Substitutions in a minibinder against acyl carrier protein

The landmark of this site is a serine, in the Asp-Ser-Leu motif, where bacterial acyl carrier protein normally bears its phosphopantetheine arm. That protein is our target, and the binder is a helical miniprotein of 83 residues. All structures and outcomes here are computed rather than measured, and real binding may differ.

Target sequence: MSDIQSKVTAIIVDKLGVDASEVTAEASFTNDLGADSLDTVELIMEFEREFNISIPDDQAEKIGTVGQAVEYIEKNAG

Starting binder: SLEAVKEEVIRRMGELAADFVREAEKLSEEIAERFAKAYRVMKAMVLNRDLSEEELYEVLDEFERVYRKRMKKLLAALAKLNQ

This is the structural model for those sequences.
């Protein structure tokens, strides 16, 4: 499990109060993890801070699953 | 038309976001910025996705529910600040 994947999982578990076993690559923030639309944006902003990246609104709207978040971070974190 | 529905949904979400931001700035610029970004992300979704009329109104309904929930909490915090 990558360092990025581990950190993303920890943030999601903390913010949403879900079990780590629920945080799979396929898990949808809203459909599977109980996030509302603001929760999802707050997660995005936590990822920006943790990984020192910017996630533009057009990219943020496309991030609906944990795997999509990890993929974006892997491509953009330096 | 589908374009008219998109414009209406965006306009109504924007009105809710402006109202929330105005109140939230009284307590925290960070809280205001989070909600403003939520509006911008949801607007991007409406503009970029191939959503049906039904799905567009579902987006609006979700945004309204979040607005009501978070505004209630915000107003309670503002009321406590004035005690």

The serine, target Ser37, adjoins a hydrophobic patch made of Leu38, Val41 and Met45. Around them lie the target's acids, with Asp36, Asp39 and Glu42 in one cluster and Glu48, Asp57, Asp58 and Glu61 further along. The binder lays its second helix across this surface, while its third helix meets the Asp36 end. Each mutant is made from and compared with the best design so far, which I call the template.

1. Arg40Leu + Met45Tyr + Glu62Asp is predicted to weaken binding greatly. In the template, binder Arg40 forms a salt bridge with target Asp57, binder Met45 rests on target Glu61, and binder Glu62 grazes target Asp36 and Ser37. The mutant cannot be placed reliably on the target, so there are no new contacts to read and no single substitution to blame.

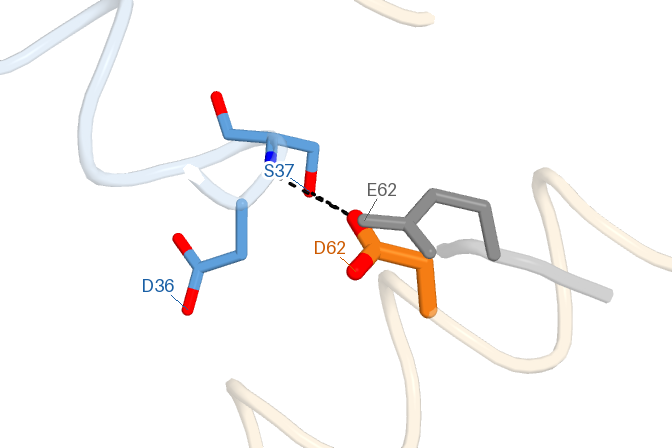
Glu62Asp beside target Asp36 and Ser37, with the old side chain in gray, the new one in orange and target residues in blue. The close-ups each come from a single predicted structure, whose polar contacts are dashed; the description keeps to bonds found in a majority of the models.

2. Ala38Val + Val41His + Met45Asn also gives far weaker predicted binding. Binder Val41 normally sits among target Val41, Asp57, Ala60 and Glu61, with binder Ala38 and Met45 touching either end of that group. A larger, polar histidine may fit poorly there, but the mutant has no dependable docking geometry against which to check that idea.

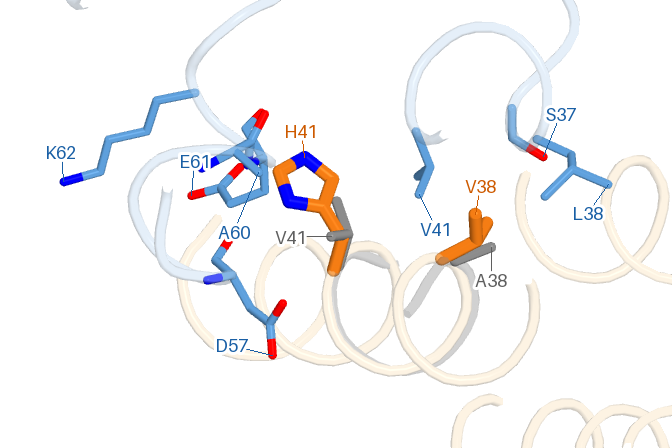
Val41His and Ala38Val, laid onto the template's pose, near target Ser37, Leu38, Val41, Asp57, Ala60 and Glu61.

3. Arg40Ala is expected to weaken binding sharply. The salt bridge to target Asp57 disappears, and alanine scarcely reaches that residue. Binder Lys37 and Ala44 now lean on Asp57 without making up the loss, which suggests that this carboxylate needs the long, charged side chain more than it needs general packing.

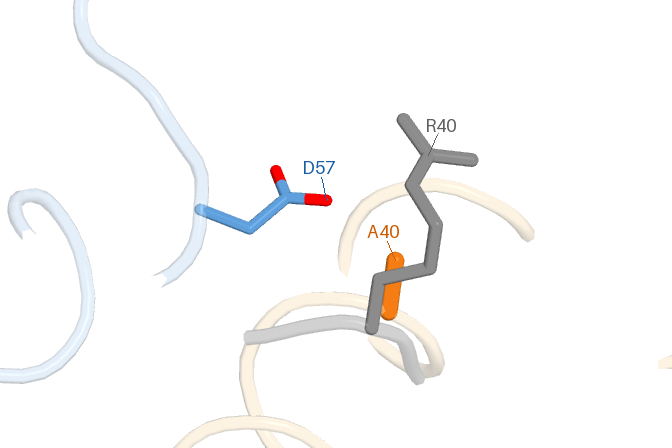
Arg40Ala opposite target Asp57.

4. Glu33Ile + Phe35Met + Arg70Asn leaves predicted binding about the same, and the template stays. Binder positions 33 and 35 only brush target Met45 and Leu38, before and after. Asn70 keeps the contact with target Leu38 but gives up the salt bridges to Asp36, Asp39 and Glu42. Either those bridges are dispensable here or the other substitutions offset their loss.

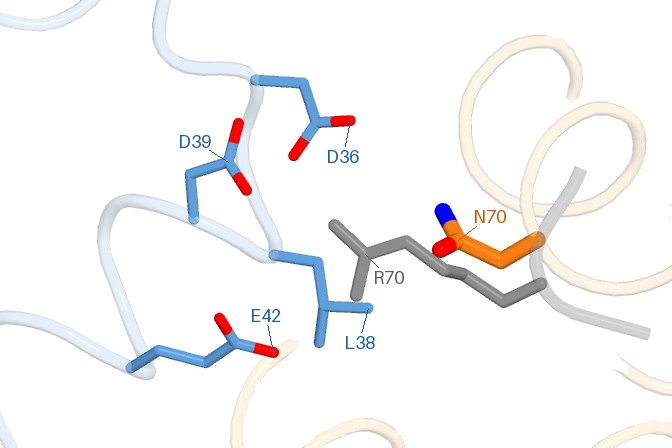
Arg70Asn with target Asp36, Leu38, Asp39 and Glu42.

5. With Lys37Ile + Val41Trp + Met45His, modelled binding weakens severely. Binder Lys37 lies across target Val41 and Met45, hydrogen-bonds to the Ile55 backbone and pairs with Asp57. Isoleucine cannot supply those polar interactions, and tryptophan may be too bulky for binder position 41. Both explanations are tentative, since no convincing complex emerges.

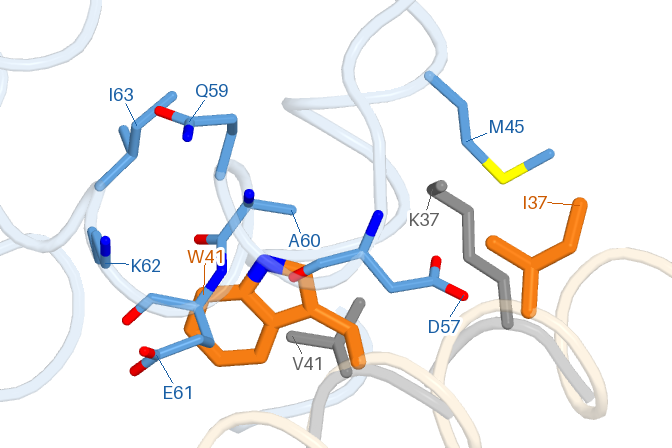
Val41Trp and Lys37Ile, superimposed on the template's pose, near target Met45, Asp57, Ala60 and Glu61.

6. Lys69Tyr is predicted to weaken binding. The lysine only skims target Asp36, and the tyrosine finds no lasting partner. Elsewhere, binder Phe35 gains contact with target Leu38, while binder Arg34 loses its salt bridge to target Glu42. That loss, or the removal of a positive charge near an acidic cluster, could account for the result.

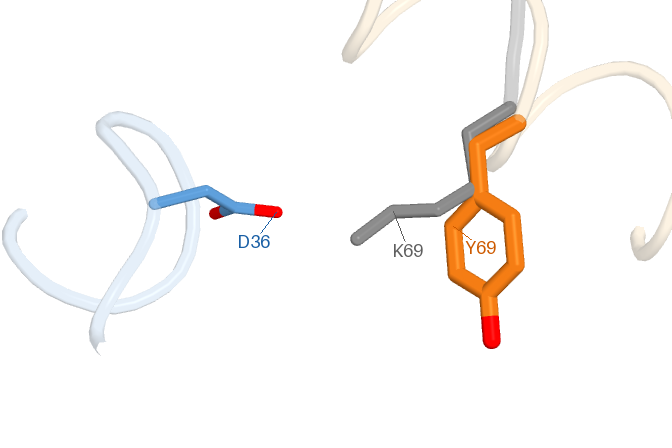
Lys69Tyr near target Asp36.

7. Glu33Val + Glu62Arg + Arg70Gln weakens computed binding. Gln70 still touches target Leu38 but forms no salt bridges, Arg62 makes no stable contact, and Val33 stays peripheral. Binder Lys37 also loses its hydrogen bond to target Ile55, and binder Arg40 its packing on target Asp57. Since mutant 4 tolerates losing Arg70, I would not blame that substitution alone.

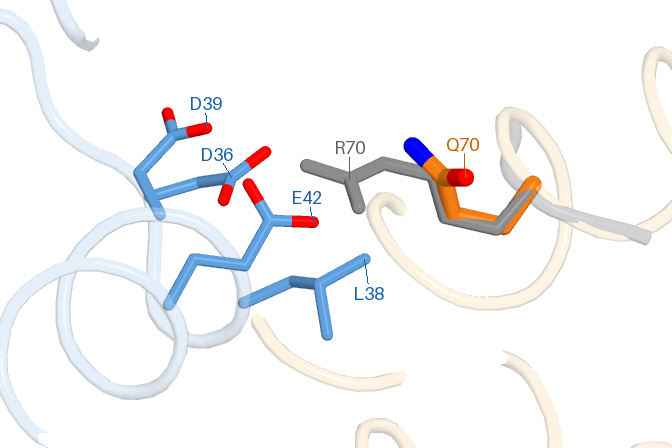
Arg70Gln facing target Asp36, Leu38, Asp39 and Glu42.

8. For Lys37His, the prediction is much weaker binding. This one substitution is enough to leave the binder without a well-defined position on the target. Histidine is shorter than lysine and mostly neutral, so it probably cannot both cross target Val41 and Met45 and satisfy the Ile55 backbone and Asp57 beyond them.

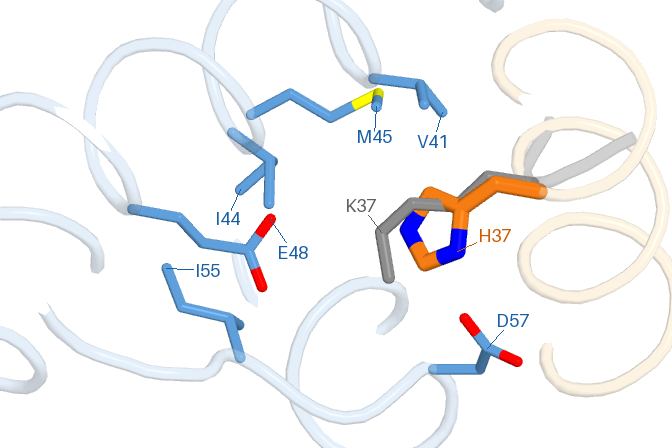
Lys37His, laid onto the template's pose, among target Val41, Met45, Glu48, Ile55 and Asp57.

9. Ala44Tyr + Met45Lys + Val66Ile is expected to weaken binding. Tyr44 adds contact with target Asp58, Lys45 stays against target Glu61, and Ile66 extends its packing to target Ser37. Binder Glu62 also gains a hydrogen bond to that serine, although binder Arg40 stops packing against target Asp57. These changes are mostly gains and do not readily explain the decline.

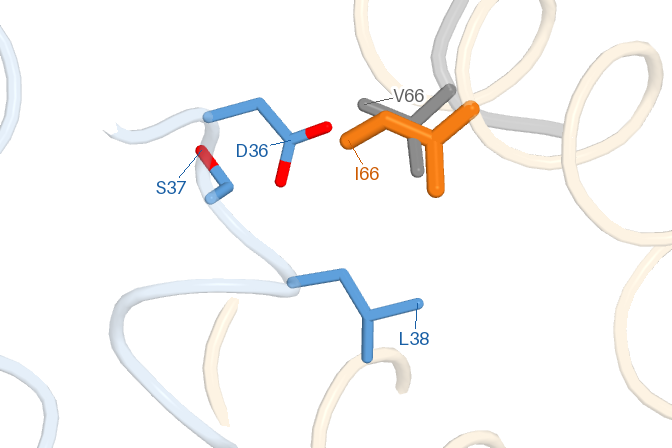
Val66Ile against target Asp36, Ser37 and Leu38.

10. Lys37Arg is predicted to strengthen binding, and this mutant becomes the template. Arginine preserves the packing on target Val41 and Met45, the hydrogen bond to the Ile55 backbone and the salt bridge to Asp57, and it adds a bridge to target Glu48. Its longer reach and broad guanidinium group probably let it serve both acids at once. That apparently outweighs the packing lost between binder Arg40 and target Asp57, and between binder Ala44 and target Glu61.

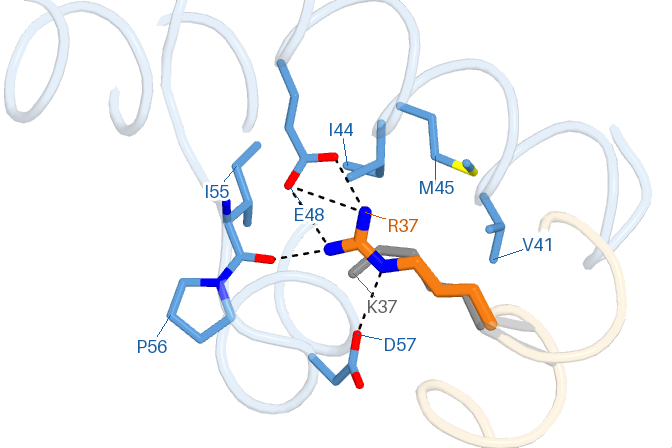
Lys37Arg among target Val41, Met45, Glu48, Ile55 and Asp57.

11. Ala38Leu + Glu62Arg + Val66Leu makes no appreciable difference to predicted binding and is not carried forward. Both leucines spread onto target Ser37 and Leu38. However, Arg62 gives up the hydrogen bond that glutamate makes to the Ser37 backbone in this template, and binder Met42 loses contact with the same serine. The gains and losses may simply cancel.

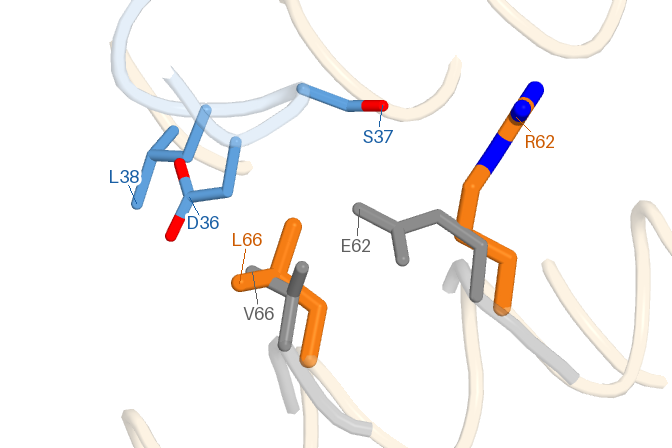
Val66Leu and Glu62Arg beside target Asp36, Ser37 and Leu38.

12. Met42Phe + Ala44Tyr + Arg70Tyr greatly weakens modelled binding. Phe42 stays on target Ser37, and Tyr44 presses against target Asp57 and Asp58. Tyr70 exchanges salt bridges with target Asp36 and Asp39 for a hydrogen bond and packing with Asp36. Binder Lys69 picks up a bridge to Asp36, but binder Ala38 and Met45 lose their packing, so the added bulk may be unseating the second helix.

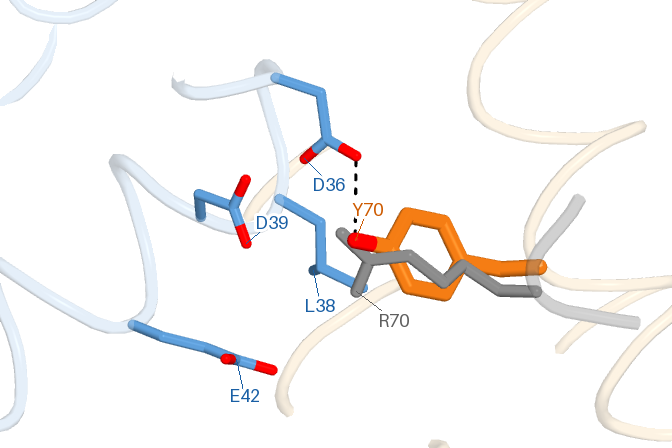
Arg70Tyr with target Asp36, Leu38, Asp39 and Glu42.

13. With Met42Leu + Lys69Arg + Arg70Leu, binding is again expected to be far weaker. Leu42 and Leu70 maintain contact with target Ser37 and Leu38, respectively. The bridges from binder position 70 to target Asp36 and Asp39 are gone, while Arg69 forms one to Asp36. Poorer charge pairing is a plausible cause, but this mutant and the previous one both replace binder Met42 as well.

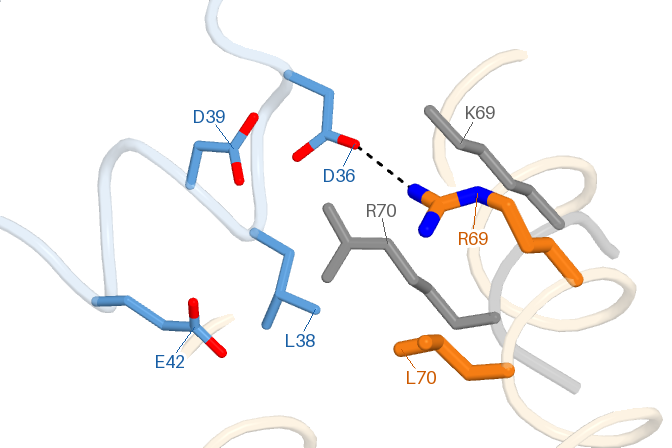
Arg70Leu and Lys69Arg near target Asp36, Leu38, Asp39 and Glu42.

14. Ala44Tyr on its own is predicted to weaken binding markedly. The alanine lies just within reach of target Asp57, Asp58 and Glu61, whereas the tyrosine settles on Asp58. That contact does not explain so large a penalty, though a bulky ring may crowd these acids or shield them from water. This substitution could well contribute to the declines in mutants 9 and 12.

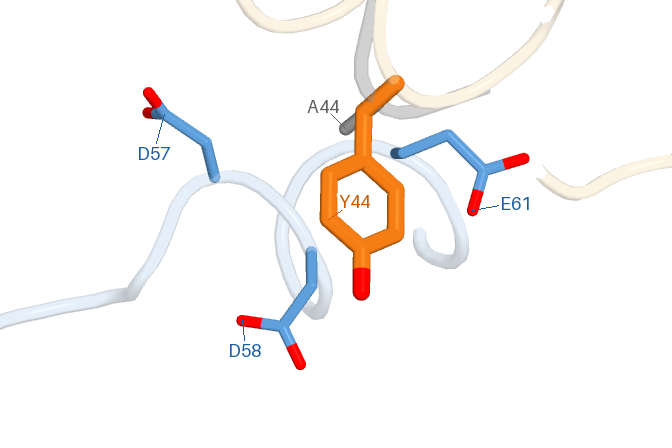
Ala44Tyr opposite target Asp57, Asp58 and Glu61.

15. Phe35Met + Arg40His + Glu62Asn gives weaker computed binding. Met35, like the phenylalanine, hardly meets target Leu38. His40 loses the salt bridge to target Asp57, and Asn62 loses the hydrogen bond to the backbone of target Ser37. The effects cannot be separated, but the result agrees with mutant 3 on the value of binder Arg40.

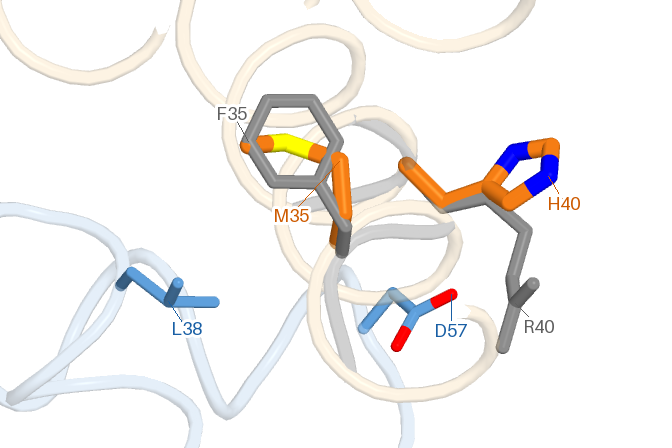
Arg40His and Phe35Met with target Asp57 and Leu38.

16. Arg12Glu + Ala38Phe + Arg49Gln is predicted to strengthen binding, and all three substitutions enter the template. Where alanine touches only target Val41, Phe38 covers Ser37, Leu38 and Val41. Binder Phe35 and Ala44 also close onto target Leu38 and Glu61, respectively. Gln49 hydrogen-bonds to target Glu61 in place of arginine's salt bridge and backbone bond, while binder position 12 stays off the interface. Fuller coverage of the hydrophobic patch is an attractive explanation, although this mutant does not isolate it.

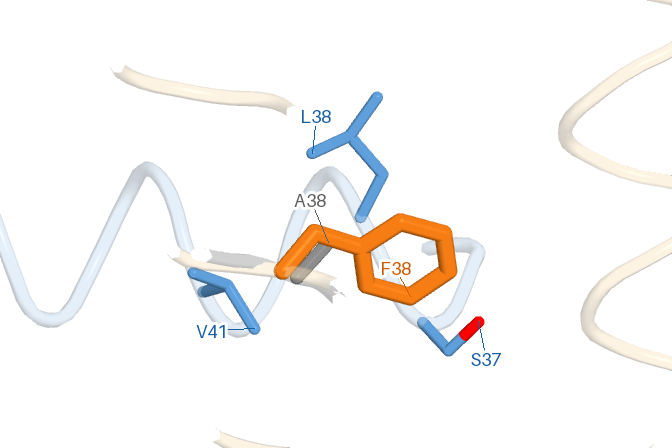
Ala38Phe against target Ser37, Leu38 and Val41.

17. Arg37Tyr weakens predicted binding drastically. Tyrosine retains the packing on target Val41 and Met45 and even the hydrogen bond to the Ile55 backbone, but it cannot form the salt bridges to Glu48 and Asp57. Binder Arg40 loses its own bridge to Asp57, and binder Met45 comes off target Glu61. With so much of the local packing preserved, charge looks like the missing ingredient.

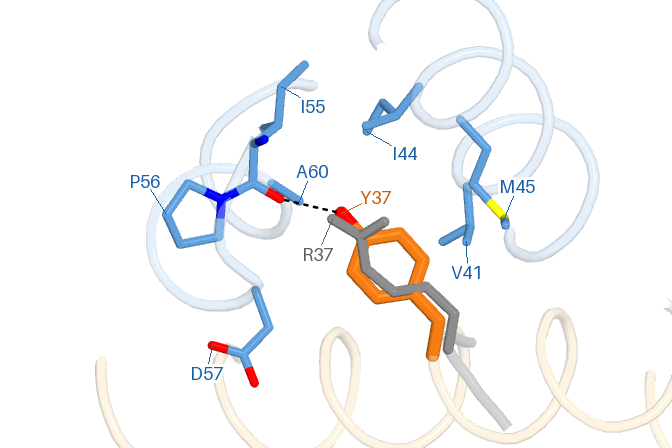
Arg37Tyr among target Val41, Met45, Ile55 and Asp57.

18. Gln49Arg, a return to the starting residue, leaves expected binding essentially unchanged, so the template keeps glutamine. Arginine recovers its salt bridge and backbone hydrogen bond with target Glu61, while binder Ala44 loses contact with that residue. This loop position seems to accept either side chain, which points to Ala38Phe or Arg12Glu as the source of the gain in mutant 16.

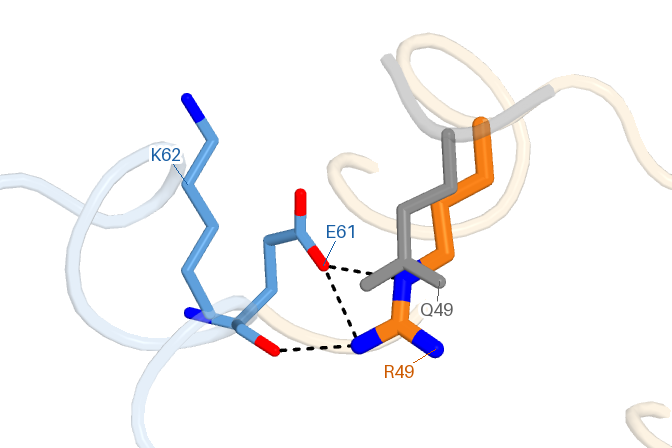
Gln49Arg beside target Glu61 and Lys62.

19. Phe38His is predicted to bind about as well as the template and is not adopted. Histidine covers the same target residues, Ser37, Leu38 and Val41, and adds a hydrogen bond to the serine, while binder Met45 loses its contact with target Glu61. Covering this patch may matter more than having a strictly hydrophobic ring.

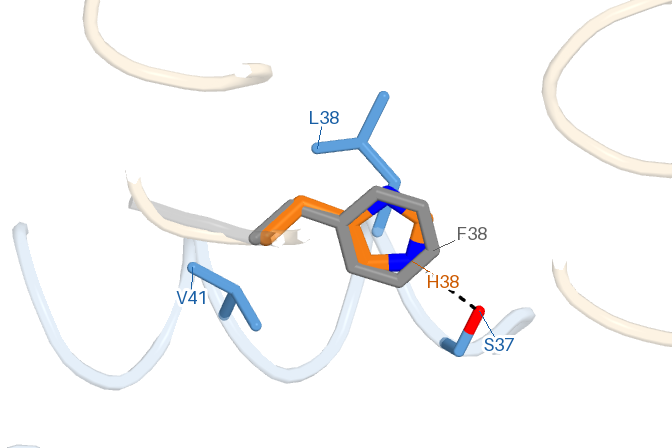
Phe38His against target Ser37, Leu38 and Val41.

The best design overall is mutant 16, which differs from the start by Arg12Glu + Lys37Arg + Ala38Phe + Arg49Gln. Its interface is modelled with confidence, and its predicted binding is far stronger than that of the starting binder.

Final binder: SLEAVKEEVIREMGELAADFVREAEKLSEEIAERFARFYRVMKAMVLNQDLSEEELYEVLDEFERVYRKRMKKLLAALAKLNQ

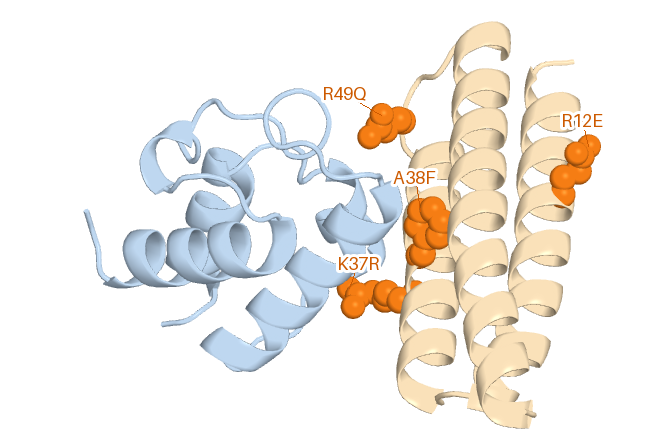
The final complex, with the target in pale blue, the binder in pale orange and the side chains that differ from the start as orange spheres.

Above all, the predictions favor long, positive side chains on the binder's second helix. Arginine is the best residue tried at position 37, where it crosses target Val41 and Met45 to engage Glu48, Asp57 and the Ile55 backbone. Binder Arg40 gives Asp57 a further partner. Histidine or tyrosine at 37 and alanine at 40 are each very costly on their own.

The favored packing is large over the hydrophobic patch and compact near the acids. Phenylalanine and histidine do comparably well at binder position 38, covering target Ser37, Leu38 and Val41, whereas position 44 does much better with alanine than with tyrosine. Binder Val41, Met42 and Met45 are sensible to keep, although the evidence comes only from combined substitutions. Position 49 can meet target Glu61 with either glutamine or arginine.

On the third helix, the predictions favor lysine over tyrosine at 69 and, less certainly, keeping Arg70 beside target Asp36 and Asp39, with binder Glu62 and Val66 attending to the serine and its neighbors. The main things to avoid are removing the charges at binder positions 37 and 40 and adding bulk against target Asp57, Asp58 and Glu61, where extra contact can accompany weaker predicted binding.